# Redesigning a minibinder against flagellar FliJ

The target was the bacterial flagellar protein FliJ.

Target sequence: MKRFRFSLQQVLNLKTSQKYQIENEMAALQRQKLNIESNLNDLTNQWQAEQRALAMGAGRKIDADYRIRMGYLDFIDQQIVVENKTLLNVVKQISTTRERLAIVIQEEKVIKKLRDRRYEEHVAAAQKEEQNITDDMVNQRVVQDILRSTLQDK

Starting binder sequence: MPRLLSPRTADLLIEYLEYMREKGEPDAERALRAARVLKRNPDPSDPEFRRAAEVVLDTLRRMGGKGLPHPGQAVYNAISRSLRSA

Predicted starting complex, target first:
Amino acid sequence: MKRFRFSLQQVLNLKTSQKYQIENEMAALQRQKLNIESNLNDLTNQWQAEQRALAMGAGRKIDADYRIRMGYLDFIDQQIVVENKTLLNVVKQISTTRERLAIVIQEEKVIKKLRDRRYEEHVAAAQKEEQNITDDMVNQRVVQDILRSTLQDK
Amino acid sequence: MPRLLSPRTADLLIEYLEYMREKGEPDAERALRAARVLKRNPDPSDPEFRRAAEVVLDTLRRMGGKGLPHPGQAVYNAISRSLRSA
């Protein structure tokens, strides 16, 4: 039985390699997104704690401690904005990467289906050839048996 | 003392709304026009700012339903704080 050879195997290998590469890119982006979201939750908790502390002092004179706390709240607000700009960029990259992955997955599927069909054709052809060889051997033996029988009767 | 809307916050708002427009949000274009007004005039004591801010906040509330994603919530909070300061 001849070995199955698929003419587009190198193209299939390329698509599979591209798929894994894009999946690795996606995993890295998802880790980055989770890290940024964790940072944002921490910053939000810090902001709320400082705001609560200011509210407990409400009705008191504006003094140096009040101004320091307001400056810290402003600093936290700035950090939240910076982190959100980075997050939005990562979210956009995830969206684009997801589209790329979908295309490669579909391309790989098409080539795999073609390979499956060609393999089935190969198997059927090999089975037909095996039957033809067996038929030829039986016919040849019948001829040889006839010849032996004729020579022995003499 | 009025709390001006920072340029970084205005930029984040615009970037977020551009992303939402790309994703098909129906009011994003109107909100973007208002967001550009807020960037040009970041002073909450100005009636033009206040009108534009109300458009943006109303749009963000409708988009958020049960809650806004982090960028939307951040800009919503910043604009609200700016309005209260005037």

Every structure and effect described here came from computational prediction of the complex, not from measurement.

## Round 1

The binder received arginine in place of Lys23, a helix 1 residue that grazed the target's Ser95. This was predicted to be damaging and was dropped. Arginine gained a hydrogen bond to FliJ's Ser95 and a salt bridge with its Glu99, so the contacts did not explain the decline.

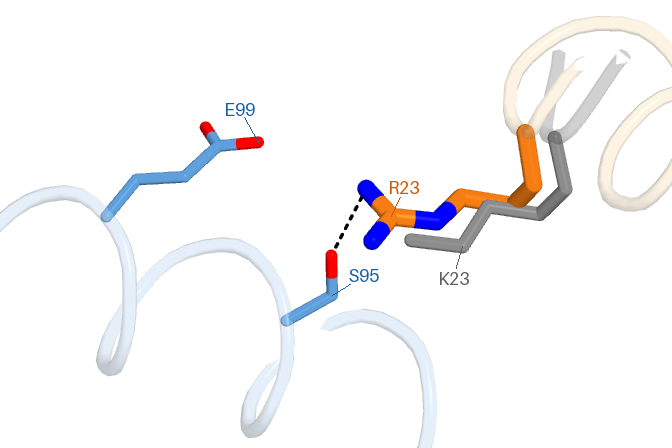
Arginine (orange) in place of binder Lys23 (gray), with target Ser95 and Glu99 (blue). The close-ups each come from a single predicted structure, whose polar contacts are dashed; some don't hold up in repeat predictions, and the text doesn't count them.

## Round 2

Proline went in place of the binder's Leu12, which rested against target Val81, Asn84 and Lys85. The replacement was predicted to be severely damaging, and leucine stayed. No reliable binding pose emerged, probably because proline both removed a hydrophobic contact and interrupted the backbone hydrogen bonding of helix 1.

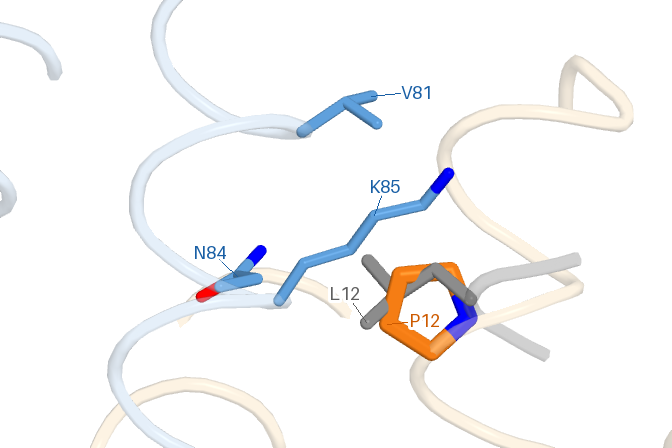
Proline in place of binder Leu12, with target Val81, Asn84 and Lys85.

## Round 3

The binder took serine in place of Gly65, a loop residue without lasting target contact, and tyrosine in place of His70, which met FliJ's Glu37, Leu40 and Leu87 from helix 4. Predicted to be damaging, the pair was discarded. Tyrosine kept those neighbours, but binder Tyr16 lost target Leu88. Either the larger ring or the less flexible loop may have shifted the fit.

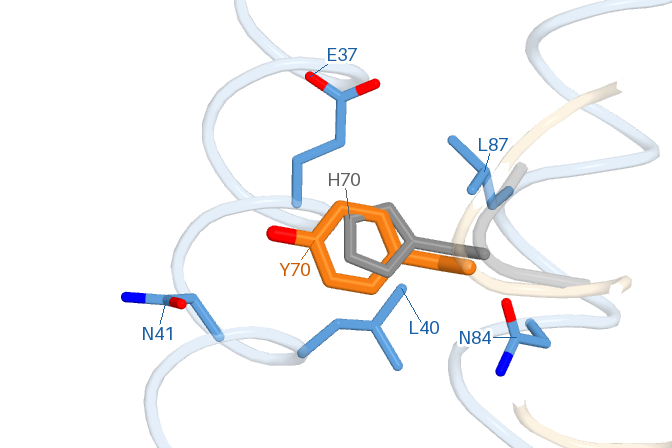
Tyrosine in place of binder His70, with target Glu37, Leu40 and Leu87.

## Round 4

Methionine was tried in place of the binder's Tyr16, which leaned on target Leu88 from helix 1. The predicted effect was strongly damaging, so tyrosine remained. The binder could no longer be placed with confidence, suggesting that a flexible chain substituted poorly for the flat ring.

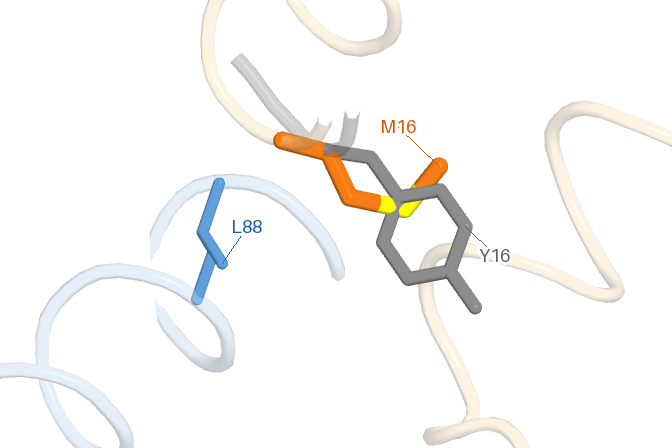
Methionine in place of binder Tyr16, with target Leu88.

## Round 5

This round put leucine in place of Arg3, a binder loop residue salt-bridged to target Asp77, and tyrosine in place of His70, beside target Glu37, Leu40 and Leu87. Together they were predicted to be highly damaging, and neither was kept. The pose became uncertain. Losing the charge pair plausibly contributed, though its effect was not isolated.

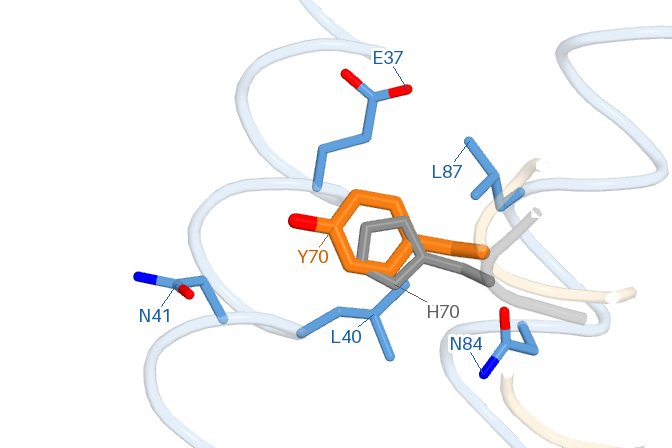
Tyrosine in place of binder His70, with target Glu37, Leu40 and Leu87.

## Round 6

The binder received tyrosine in place of Asp11, which had no consistent target partner, and alanine in place of Pro71, which touched FliJ's Asn84 and Leu87. The combination was predicted to be severely damaging, leaving the starting sequence as the best design so far. No dependable pose remained to suggest which replacement was responsible.

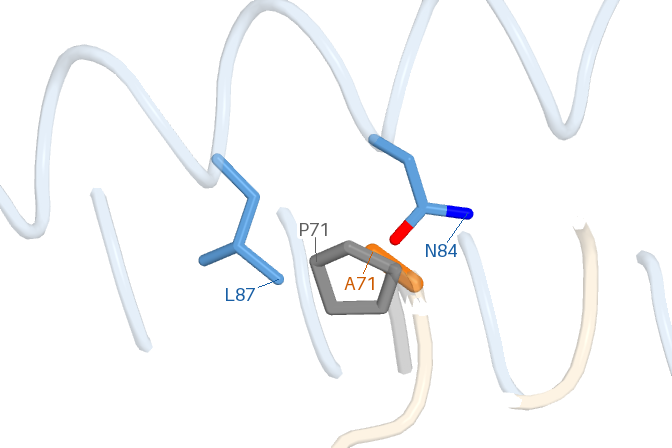
Alanine in place of binder Pro71, overlaid on the earlier design's pose, with target Asn84 and Leu87.

## Round 7

Threonine went in place of Pro71, on binder helix 4 against target Asn84 and Leu87. This was predicted to be advantageous and became the best design so far.

Thr71 packed against FliJ's Asn84 and hydrogen-bonded to it through both backbone and side chain. That likely explained the gain, since proline has neither a backbone NH nor a hydroxyl to offer an amide. Elsewhere, binder Leu68 settled onto target Leu88 and Val91, while binder Tyr16 and His70 eased away from target Leu88 and Leu87, respectively.

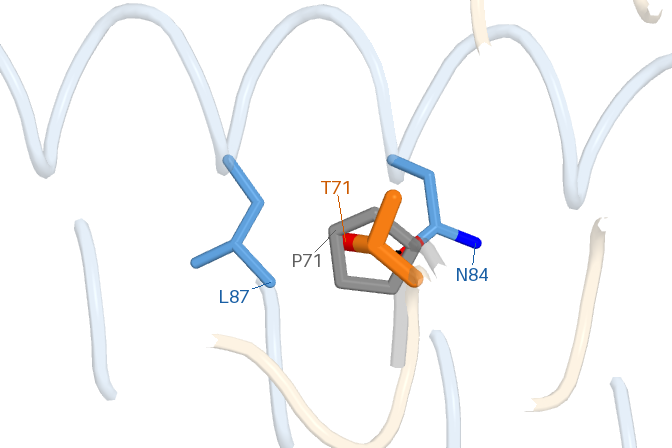
Threonine in place of binder Pro71, with target Asn84 and Leu87.

## Round 8

Tryptophan was tried in place of the binder's Tyr16, now only brushing target Leu88. It was predicted to be very damaging and was set aside. No convincing pose formed, perhaps because the indole was too bulky. Since methionine had also fared badly, the site seemed to prefer tyrosine's particular shape or hydroxyl.

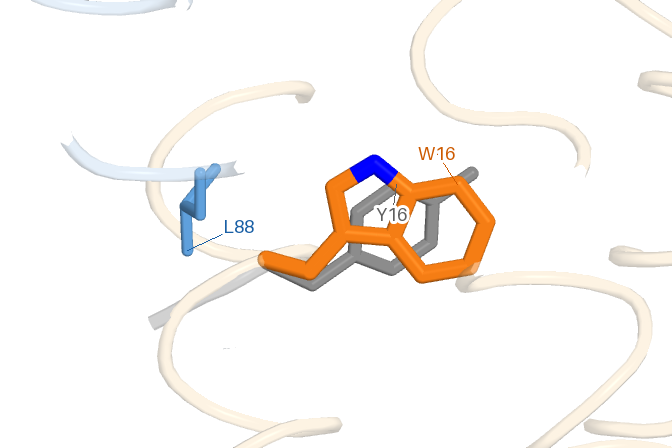
Tryptophan in place of binder Tyr16, with target Leu88.

## Round 9

The binder took aspartate in place of Glu15, salt-bridged to target Lys85, and isoleucine in place of Leu68, a loop residue lying on target Leu88 and Val91. The pair was predicted to be advantageous, and both were carried forward.

In this model Asp15 lost the bridge and merely skimmed FliJ's Leu88, while Ile68 kept both partners and added target Leu87. Fuller coverage of that hydrophobic patch may have helped, but neither replacement was tested alone.

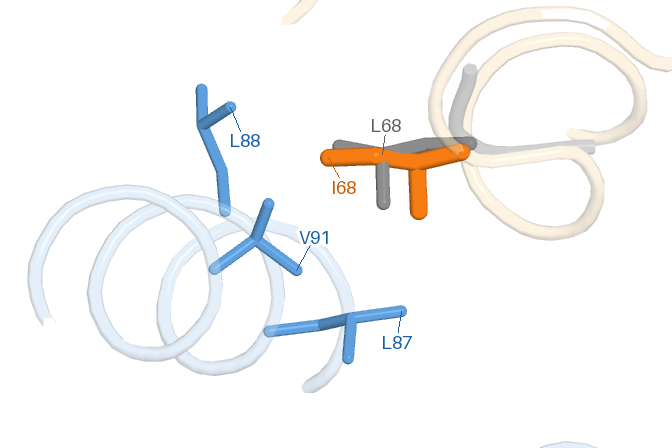
Isoleucine in place of binder Leu68, with target Leu87, Leu88 and Val91.

## Round 10

Serine went in place of Ala74, on binder helix 4 just within reach of target Ile80 and Asn84. The prediction was that this was severely damaging, so alanine stayed. The pose was unreliable; a hydroxyl may have been costly to bury in a tight, partly nonpolar space.

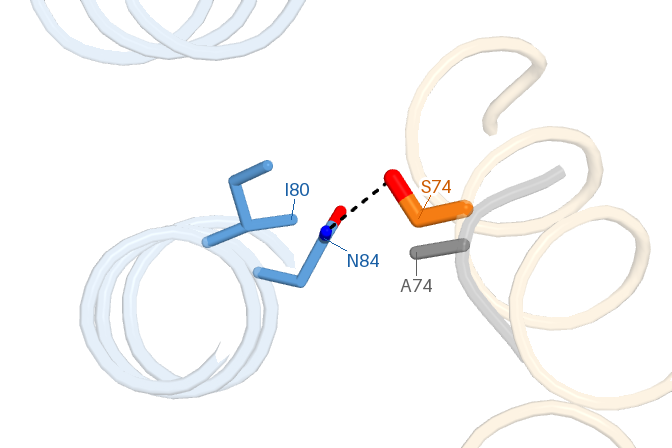
Serine in place of binder Ala74, with target Ile80 and Asn84.

## Round 11

Binder helix 1 received leucine in place of Arg8, which grazed target Gln78 and Val81, and phenylalanine in place of Tyr19, which lay against target Leu88, Val91 and Lys92. Predicted to be advantageous, this variant became the best design so far.

Phe19 kept the same partners, Leu8 lightly touched FliJ's Val81 and Lys85, and binder Tyr16 regained its packing against target Leu88. Shedding a hydroxyl near nonpolar side chains, or a positive charge near that Lys85, could have been responsible.

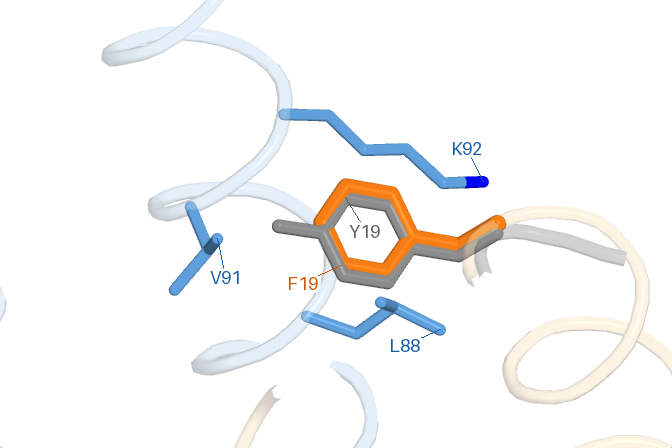
Phenylalanine in place of binder Tyr19, with target Leu88, Val91 and Lys92.

## Round 12

The binder took asparagine in place of Lys23, hydrogen-bonded to target Ser95, and lysine in place of Arg81, which rested on target Trp47 and paired with target Asp77. The changes were predicted to be tolerated, with no real gain, and were not adopted. Asn23 made no lasting contact and Lys81 kept only the salt bridge, suggesting that the lost contacts were dispensable.

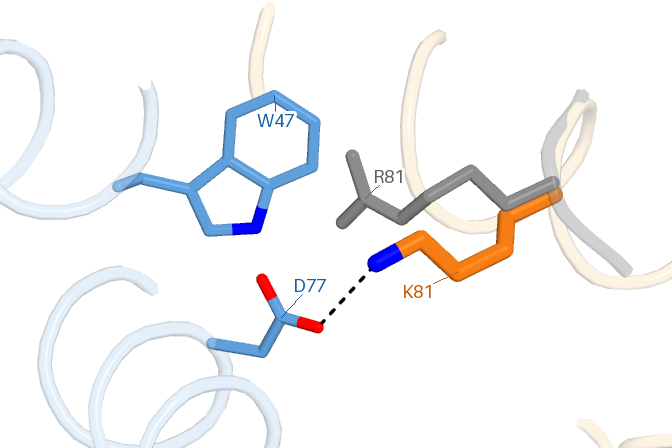
Lysine in place of binder Arg81, with target Trp47 and Asp77.

## Round 13

Valine went in place of the binder's Phe19, which covered target Leu88, Val91 and Lys92, and lysine in place of its Ala74, near target Ile80 and Asn84. This pairing was predicted to be damaging and was dropped.

Val19 reached only FliJ's Lys92, and binder Ile68 lost target Leu88. Lys74 touched target Ile80 and bridged to target Asp77, while binder Arg3 lost its bridges to target Asp74 and Asp77. Thinner hydrophobic packing or competition between the positive side chains might have been the cause.

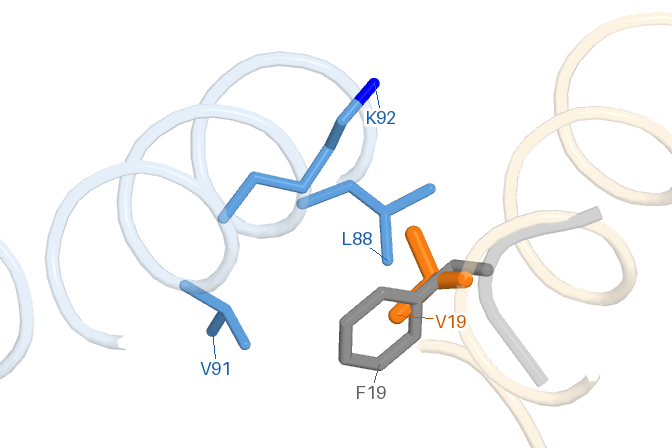
Valine in place of binder Phe19, with target Leu88, Val91 and Lys92.

## Round 14

The binder received alanine in place of Ile68, which spanned target Leu87, Leu88 and Val91, and valine in place of Ala74, which skimmed target Ile80 and Asn84. Neither was kept, as their joint effect was predicted to be damaging.

Ala68 only grazed FliJ's Leu88, and Val74 pressed against its Ile80 and Asn84, while binder Thr71 lost its packing on the latter. These losses apparently outweighed new contacts from binder Phe19, Lys23 and His70 to target Ser95, Glu99 and Leu87, respectively.

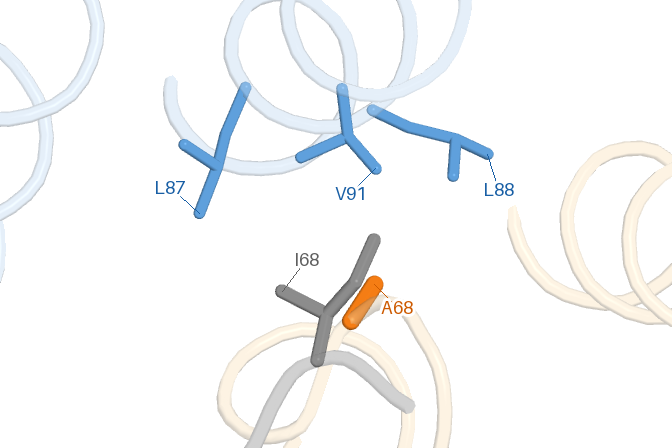
Alanine in place of binder Ile68, with target Leu87, Leu88 and Val91.

## Round 15

Arginine was tried in place of binder Phe19, against target Leu88, Val91 and Lys92, with tyrosine in place of binder His70, against target Glu37 and Leu40. The variant was predicted to be heavily damaging and was discarded. No trustworthy pose appeared. A positive charge probably suited the hydrophobic patch and its lysine poorly, although the tyrosine may have shared the blame.

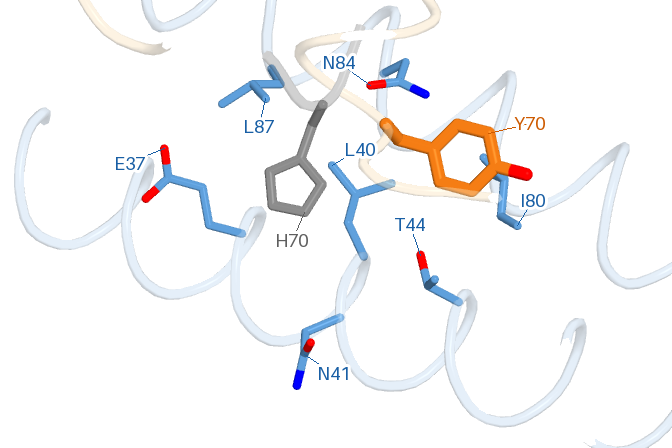
Tyrosine in place of binder His70, with target Glu37, Leu40 and their neighbours.

## Round 16

The binder took methionine in place of Leu8, which brushed target Val81 and Lys85, and lysine in place of Arg81, the partner of target Trp47 and Asp77. The pair was predicted to be tolerated but essentially neutral, so the best design so far stood. Met8 packed against FliJ's Val81 and Val82, Lys81 held only its Asp77, and binder Arg3 lost its bridge to that aspartate. Gains and losses may have cancelled.

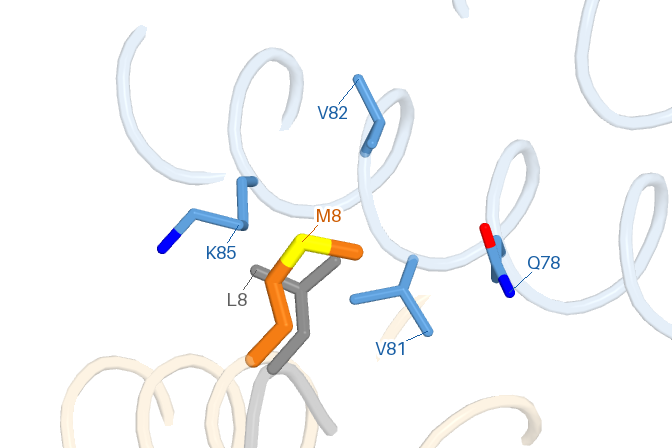
Methionine in place of binder Leu8, with target Gln78, Val81, Val82 and Lys85.

## Round 17

Valine alone went in place of the binder's Ala74, which lightly touched target Ile80 and Asn84. It was predicted to be damaging and was not retained. Valine packed against FliJ's Ile80, but binder His70 lost target Glu37 and binder Thr71 lost its packing on target Asn84, as though the added bulk had nudged helix 4.

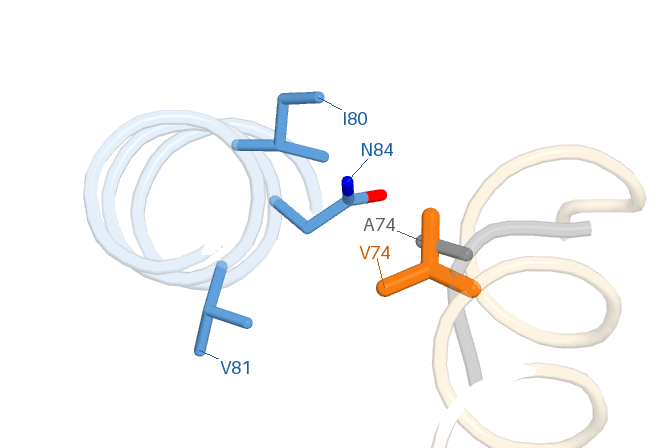
Valine in place of binder Ala74, with target Ile80, Val81 and Asn84.

## What the predictions favored

The overall best came from round 11 and was predicted to be far better than the start. It carried Leu8, Asp15, Phe19, Ile68 and Thr71.

Final binder sequence: MPRLLSPLTADLLIDYLEFMREKGEPDAERALRAARVLKRNPDPSDPEFRRAAEVVLDTLRRMGGKGIPHTGQAVYNAISRSLRSA

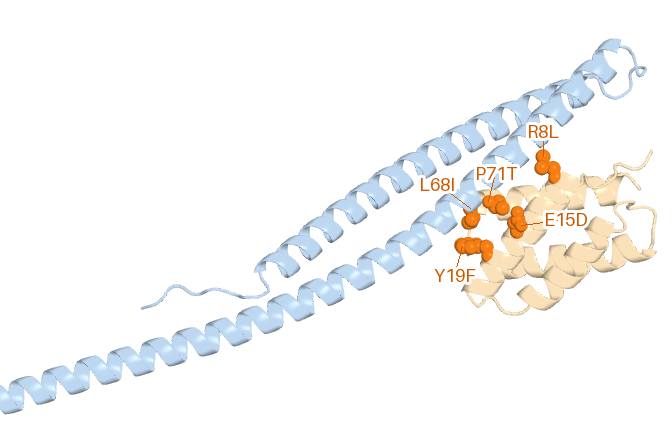
The final complex, with FliJ pale blue, the binder pale orange and side chains that differ from the start as orange spheres.

The predictions favored covering FliJ's Leu87, Leu88 and Val91 with substantial hydrophobic side chains, here binder Tyr16, Phe19 and Ile68, with Leu12 beside target Val81. They also favored hydrogen bonds to target Asn84 from binder Thr71, the only replacement that helped in isolation. Binder His70 lay against target Glu37 and Leu40.

Complementary charges surrounded this core. In the final model, binder Arg3 paired with target Asp74 and Asp77, binder Asp15 with target Lys85, and binder Arg81, where lysine also appeared acceptable, with target Asp77.

On the binder, the predictions disfavored proline at position 12, methionine or tryptophan at 16, arginine at 23, and serine or valine in place of Ala74. Shrinking positions 19 or 68, charging 19 or 74, removing Arg3 and placing tyrosine at 70 also looked unfavorable, though only paired replacements tested them.